User: A loop methionine, surrounded by binder side chains, marks this site on a DUF177 domain-containing protein from unclassified Lachnospiraceae.

Target: MKIDLFDLVSNPGRELSREVPIEMSEFRTRTGEYPITEKSPMQLYVKNDKGRAITLRASSHISAIAPCDRCLTDVTIPLDLSYEREFSIENHTLVMEDLDEAEFIDGLILDTDQLVYDEILVNWPMKVLCKDDCKGICHKCGCNLNERTCACDRTVVDPRMAAIQDVFNKFKEV

Starting minibinder: KRKKRRKFLKEFLQEIVEIFKKYPDDDSLLEFFIRDFFEEELFEELLEYLREHFGESENDVRRFLMEFLFDLIAAVRELLQ

Predicted structure:
Amino acid sequence: MKIDLFDLVSNPGRELSREVPIEMSEFRTRTGEYPITEKSPMQLYVKNDKGRAITLRASSHISAIAPCDRCLTDVTIPLDLSYEREFSIENHTLVMEDLDEAEFIDGLILDTDQLVYDEILVNWPMKVLCKDDCKGICHKCGCNLNERTCACDRTVVDPRMAAIQDVFNKFKEV
Amino acid sequence: KRKKRRKFLKEFLQEIVEIFKKYPDDDSLLEFFIRDFFEEELFEELLEYLREHFGESENDVRRFLMEFLFDLIAAVRELLQ
Repeated sequence: MKIDLFDLVSNPGRELSREVPIEMSEFRTRTGEYPITEKSPMQLYVKNDKGRAITLRASSHISAIAPCDRCLTDVTIPLDLSYEREFSIENHTLVMEDLDEAEFIDGLILDTDQLVYDEILVNWPMKVLCKDDCKGICHKCGCNLNERTCACDRTVVDPRMAAIQDVFNKFKEV
Repeated sequence: KRKKRRKFLKEFLQEIVEIFKKYPDDDSLLEFFIRDFFEEELFEELLEYLREHFGESENDVRRFLMEFLFDLIAAVRELLQ
């Protein structure tokens, strides 16, 4: 949903309090599309603080489903989304420097869909695990190591990860 | 500022892709190992580096690094198909 902030920015002390539906049904990334199974309306609050700045608050709860990174079992990912930021007002508009860091605001237009997407991304787990100690699937025989064991030797040193660290260390040396 | 950060991350990603070109073995757990390495070994160092050198807020850097992780996994998948 796009919300025009013109009246709010133009009137010191003005407030906006709204429930905004979250229309997103899937969190779409380059690695996959993850269904959103539960979503509360976004609680949106915007206030013009004495003509100096607007304060933006947004909160919601969503759940998504993604496969476990080790055993591929579907996992529910609960996300509590909470956002708060201040944007300075000058000459009856928002300061451009503040807007450079908030891609969900274009001029005086707030894009709540983009805000939700950015907050899901920031809160998304780097590893999706069905449980903290998930043993995964044996890559040699395909058994689910959470339920049984196998005789395969899985102790493998991966030189590619070491090489990634070396590349980063060289990027830091300047 | 955004242009320099994007260039840095793009060049870093390209170098990582070259590593996987050299070692193209496709392991069923490869994506998990990449995610695990990123979370345990690389994320905090990269976060601190980007904050120090590009003046970004921590929340913005976390967003950029999550985008980077998704780009990395997608690039490795495409390479090894």

How do they meet?

Advisor: The binder's first helix lies along a hydrophobic target helix, while its second and third flank that methionine. All structures and binding effects here are computed, and however reasonable they seem, none has been measured.

User: What does changing the binder's asparagine 59 to arginine do? From the third helix, it grazes target Val122.

Advisor: It brings a predicted gain and becomes the current lead. Arg59 rests against target Tyr83 and Val122 and forms a salt bridge with Glu119, so reach and charge probably both help.

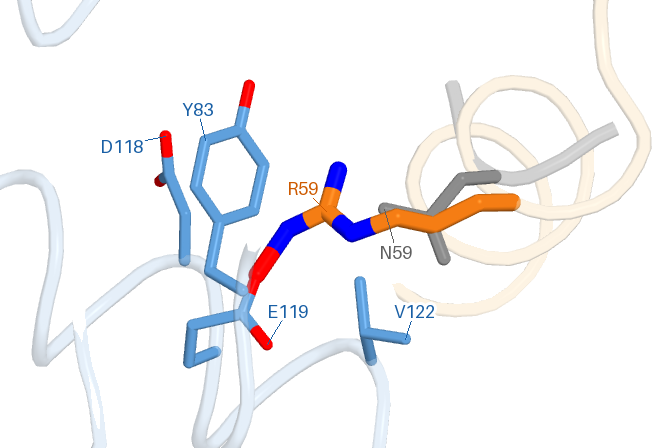
Asparagine 59 to arginine, old side chain gray and new orange, with target Tyr83, Glu119 and Val122 in blue. Each close-up shows one of several predicted models, with close polar atoms joined by dashes; the description keeps to bonds found in a majority of the models.

User: What about glutamate 15 to aspartate, phenylalanine 70 to asparagine and isoleucine 73 to leucine? On the target, the first touches Val167 and Phe171, the second Thr29, Thr31, Leu121 and Trp124, and the third Thr31.

Advisor: The calculation disfavors this design. Asp15 loses target Phe171, Asn70 trades broad packing for a hydrogen bond to target Thr31, and Leu73 keeps its contact. Reduced packing may be responsible, but no replacement is isolated.

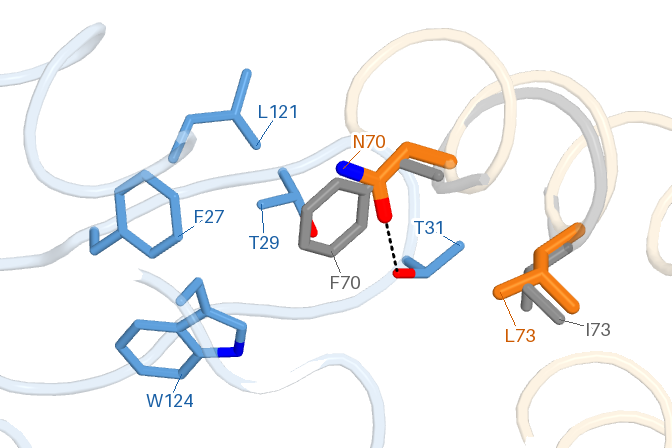
Phenylalanine 70 to asparagine and isoleucine 73 to leucine, with target Thr31, Leu121 and Trp124.

User: And aspartate 25 to asparagine, phenylalanine 32 to leucine and leucine 69 to alanine? Their respective target partners are Arg160, the Asp69–Arg70 loop and the methionine, Met126.

Advisor: The predicted loss is large. Asn25 touches target Arg160 without the backbone hydrogen bond, Leu32 adds target Leu72, and Ala69 no longer reaches the methionine. Either missing interaction could matter.

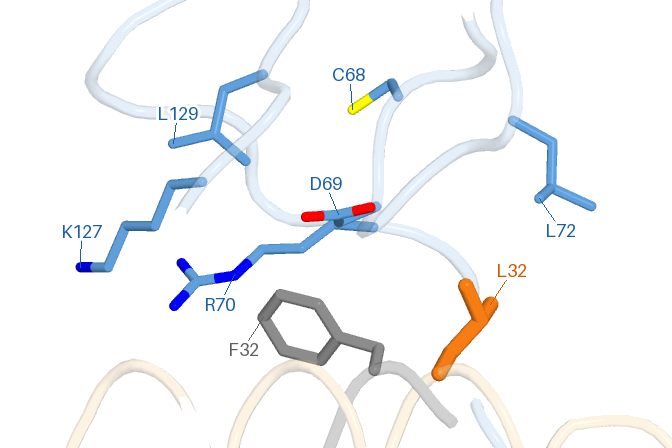
Phenylalanine 32 to leucine, with target Asp69, Arg70 and Leu72.

User: How does arginine 77 to lysine fare? This third-helix arginine lies against target Thr31 and hydrogen-bonds to its backbone.

Advisor: It gives a predicted loss. Lysine hardly reaches that threonine, suggesting that arginine's longer, hydrogen-bonding side chain matters beyond its charge.

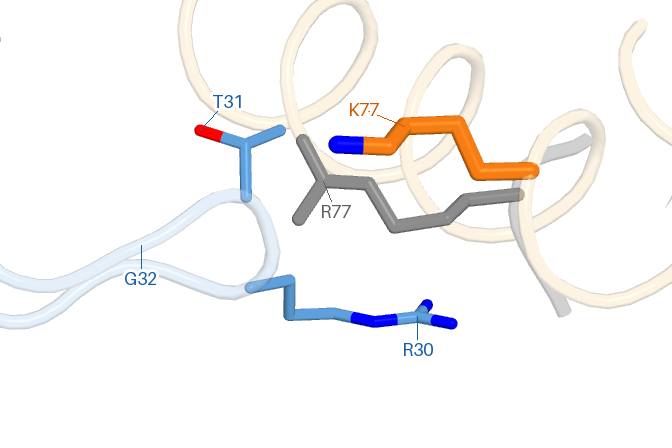
Arginine 77 to lysine, with target Arg30, Thr31 and Gly32.

User: Take lysine 1 to isoleucine, arginine 2 to tyrosine and phenylalanine 37 to valine. Lys1 has no stable partner, Arg2 pairs with target Asp100, and second-helix Phe37 covers target Met161, Ile164 and Gln165.

Advisor: This design is strongly disfavored by the calculation. Ile1 stays free, Tyr2 hydrogen-bonds to target Glu103, and Val37 loses contact. Valine is probably too small for that patch, though the lost salt bridge may contribute.

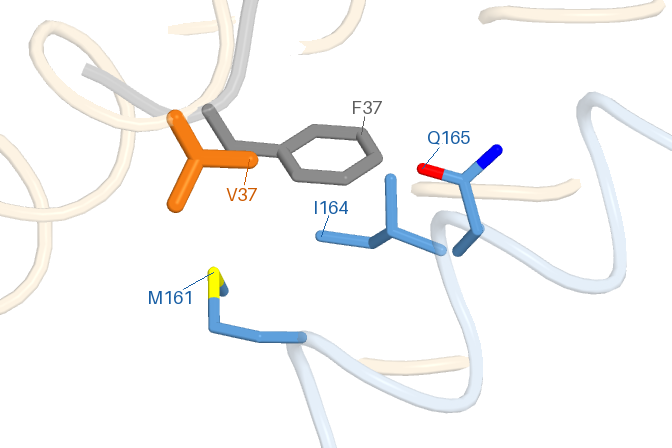
Phenylalanine 37 to valine, with target Met161, Ile164 and Gln165.

User: What of phenylalanine 38 to isoleucine with arginine 59 to lysine? The ring touches target Met126; the arginine meets target Tyr83, Glu119 and Val122.

Advisor: A large predicted loss follows. Ile38 leaves the methionine, and Lys59 keeps the salt bridge but loses target Tyr83. Both smaller side chains appear to sacrifice useful packing.

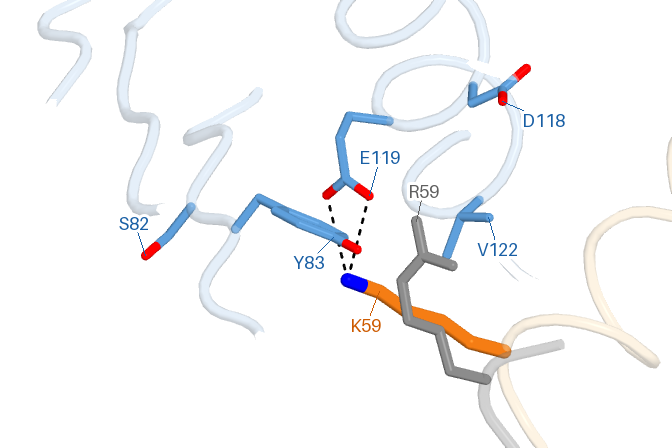
Arginine 59 to lysine, with target Tyr83, Glu119 and Val122.

User: And aspartate 25 to glutamate with phenylalanine 33 to lysine? The aspartate's backbone bonds to target Arg160, while the second-helix ring skims target Met161.

Advisor: The calculation favors this pair, making it the current lead. Glu25 retains the backbone bond, and Lys33 forms a salt bridge with target Asp158. Exchanging an underused ring for a complementary charge is a plausible reason, though neither replacement appears alone.

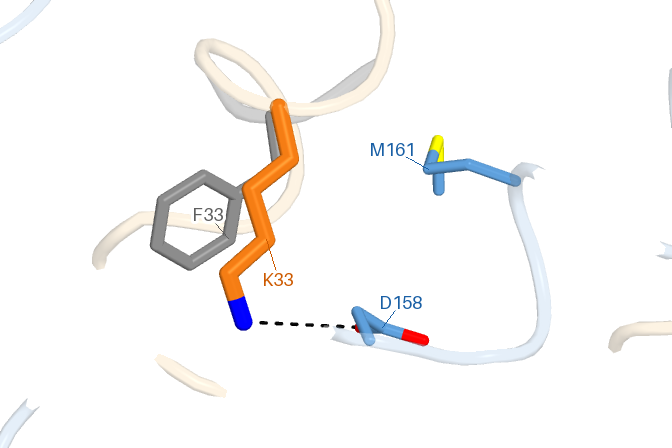
Phenylalanine 33 to lysine, with target Asp158 and Met161.

User: Consider glutamate 15 to arginine, aspartate 27 to glutamine and tyrosine 49 to histidine. On the target, the first touches Val167 and Phe171, the second His139 near Asp158, and the third Lys172.

Advisor: Together they give a predicted loss. Arg15 and His49 keep their partners, while Gln27 sheds a like-charge pairing but leaves target His139. These contacts offer no clear explanation.

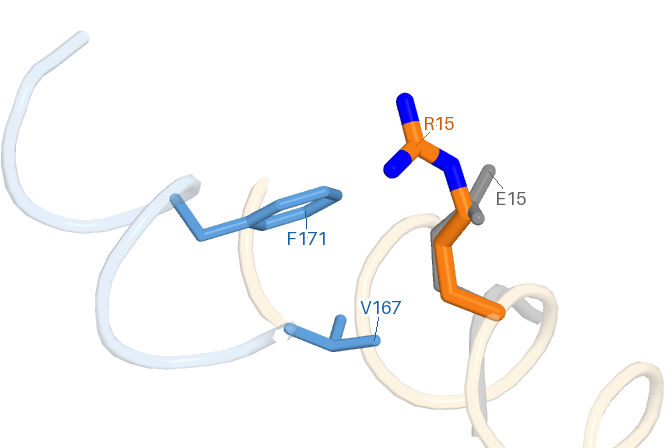
Glutamate 15 to arginine, with target Val167 and Phe171.

User: What about aspartate 60 to tyrosine? The third-helix aspartate sits against target Glu101, also negative.

Advisor: Predicted binding is essentially unchanged, so the current lead stays. Tyr60 hydrogen-bonds to target Glu103 and the Asp100 backbone, but binder Arg63 loses its salt bridge to that glutamate, perhaps cancelling the benefit.

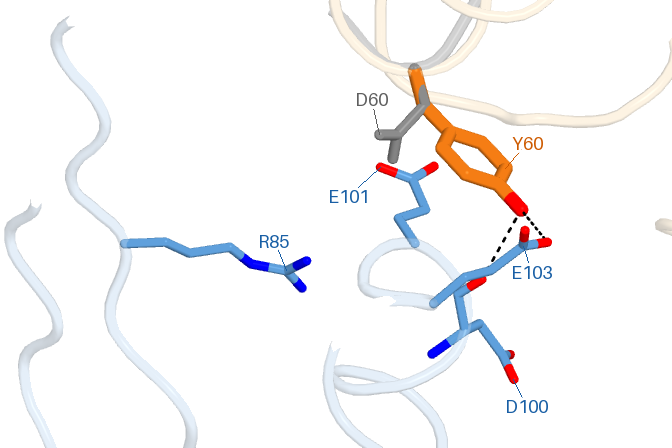
Aspartate 60 to tyrosine, with target Asp100, Glu101 and Glu103.

User: And glutamate 11 to glutamine with glutamate 41 to arginine? The former rests on target Phe171; the latter brushes target Gln165.

Advisor: The pair is disfavored by the calculation. Both contacts persist, and although binder Arg2 slips off target Asp100, the cause is unclear.

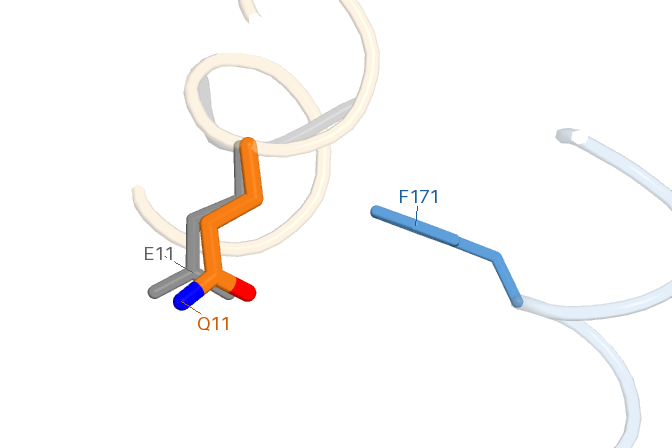
Glutamate 11 to glutamine, with target Phe171.

User: Take glutamate 56 to leucine, phenylalanine 70 to asparagine and alanine 75 to glutamate. Loop residue Glu56 lies near target Glu101, Phe70 covers the target patch around Thr31 and Trp124, and Ala75 grazes target Arg30.

Advisor: A predicted gain makes this the current lead. Leu56 settles against target Glu101, Glu75 forms a salt bridge with target Arg30, and Asn70 touches only the threonine. Better charge matching probably helps. Asn70 also appears in a disfavored design, so it may merely be tolerated.

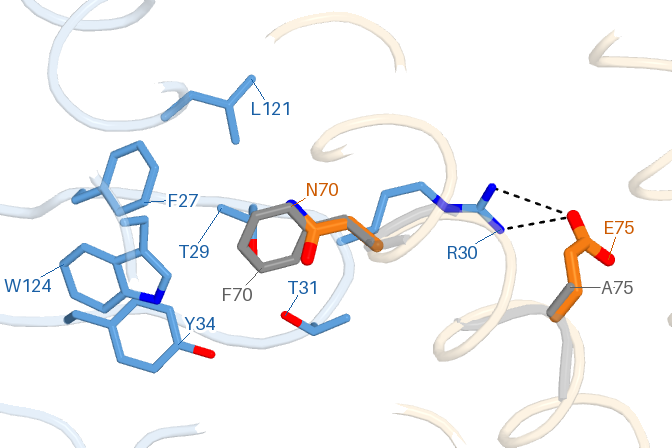
Phenylalanine 70 to asparagine and alanine 75 to glutamate, with target Arg30, Thr31 and Trp124.

User: How does arginine 5 to valine fare? This first-helix arginine pairs with target Glu101.

Advisor: The calculation is indifferent, and the current lead stands. Val5 makes no lasting contact, but binder Lys1 takes over the salt bridge, which may compensate.

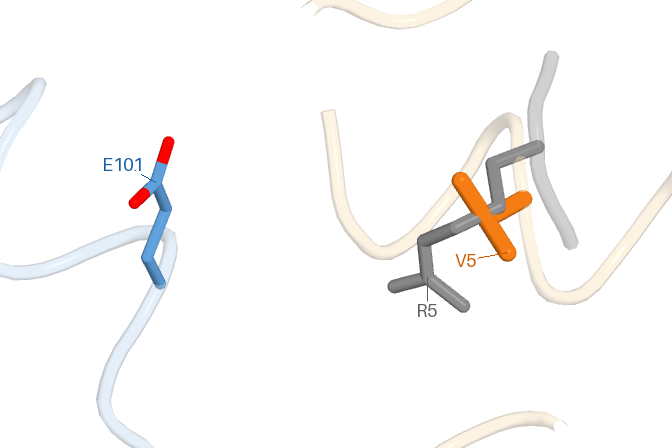
Arginine 5 to valine, with target Glu101.

User: And arginine 2 to lysine with glutamate 45 to glutamine? Arg2 now skims target Asp100 and Glu101, while second-helix Glu45 meets target Gln165, Phe168 and Lys172.

Advisor: Predicted binding holds level, and neither replacement is kept. Lys2 touches target Asp100. Gln45 retains the hydrogen bond and packing, so the lost salt bridge to target Lys172 seems dispensable here.

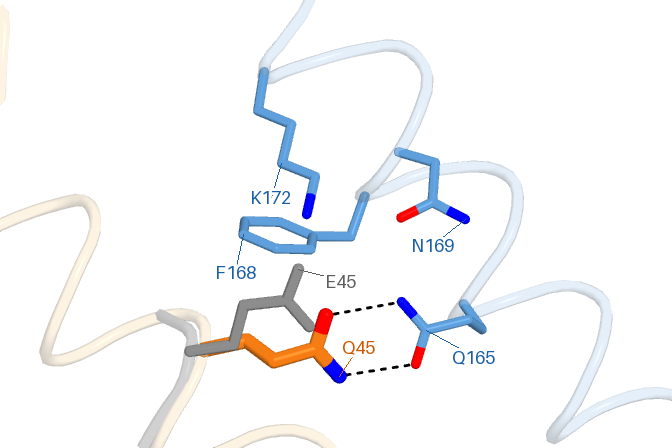
Glutamate 45 to glutamine, with target Gln165, Phe168 and Lys172.

User: What about tyrosine 23 to asparagine? This loop residue lies against target Arg160, bonding to it through the backbone.

Advisor: The prediction hardly moves, leaving the current lead in place. Asn23 preserves both interactions, which apparently need no ring.

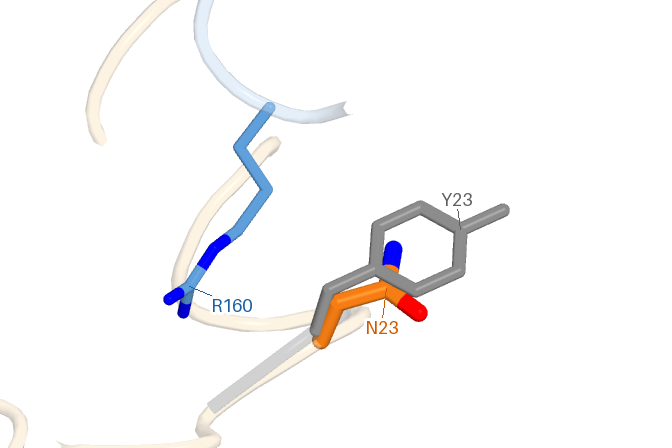
Tyrosine 23 to asparagine, with target Arg160.

User: Consider lysine 33 to histidine, glutamate 39 to aspartate and glutamate 45 to glutamine. The originals form salt bridges with target Asp158, Lys127 and Lys172 respectively, and Glu39 also touches target Met126.

Advisor: The calculation strongly disfavors this design. Those salt bridges vanish: His33 and Gln45 hydrogen-bond instead, and the shorter Asp39 scarcely reaches its partners. Since Gln45 also appears in a neutral design, the other replacements are likelier causes.

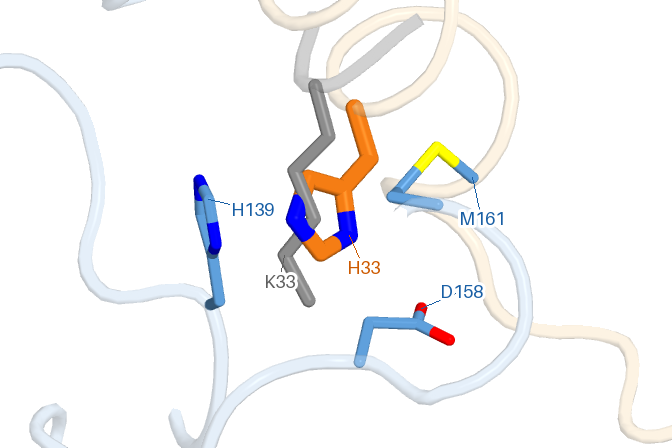
Lysine 33 to histidine, with target His139, Asp158 and Met161.

User: Which design comes out best overall?

Advisor: The current lead, with a large predicted gain over the start: KRKKRRKFLKEFLQEIVEIFKKYPEDDSLLEFKIRDFFEEELFEELLEYLREHFGLSERDVRRFLMEFLNDLIAEVRELLQ

It carries forward Glu25, Lys33, Leu56, Arg59, Asn70 and Glu75.

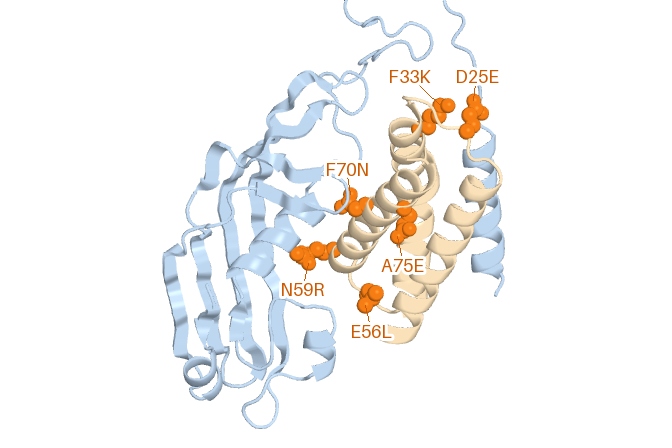
The final complex, target pale blue and binder pale orange, with side chains that differ from the start as orange spheres.

User: What does this target want from a binder?

Advisor: The predictions favor bulky hydrophobic residues at the center: binder Phe38 and Leu69 on target Met126, and binder Phe37 on target Met161 and Ile164. Around them, they favor complementary charges with enough reach: binder Arg59, Lys33, Glu39 and Glu75 facing target Glu119, Asp158, Lys127 and Arg30 respectively. Binder Arg77 suits the backbone of target Thr31, and uncharged Leu56 suits the space beside target Glu101.

Among these, only the arginines are supported by single replacements; the rest is inferred from combinations. The predictions argue against shrinking those central hydrophobic residues, or assuming that a shorter side chain of the same charge will do the same job.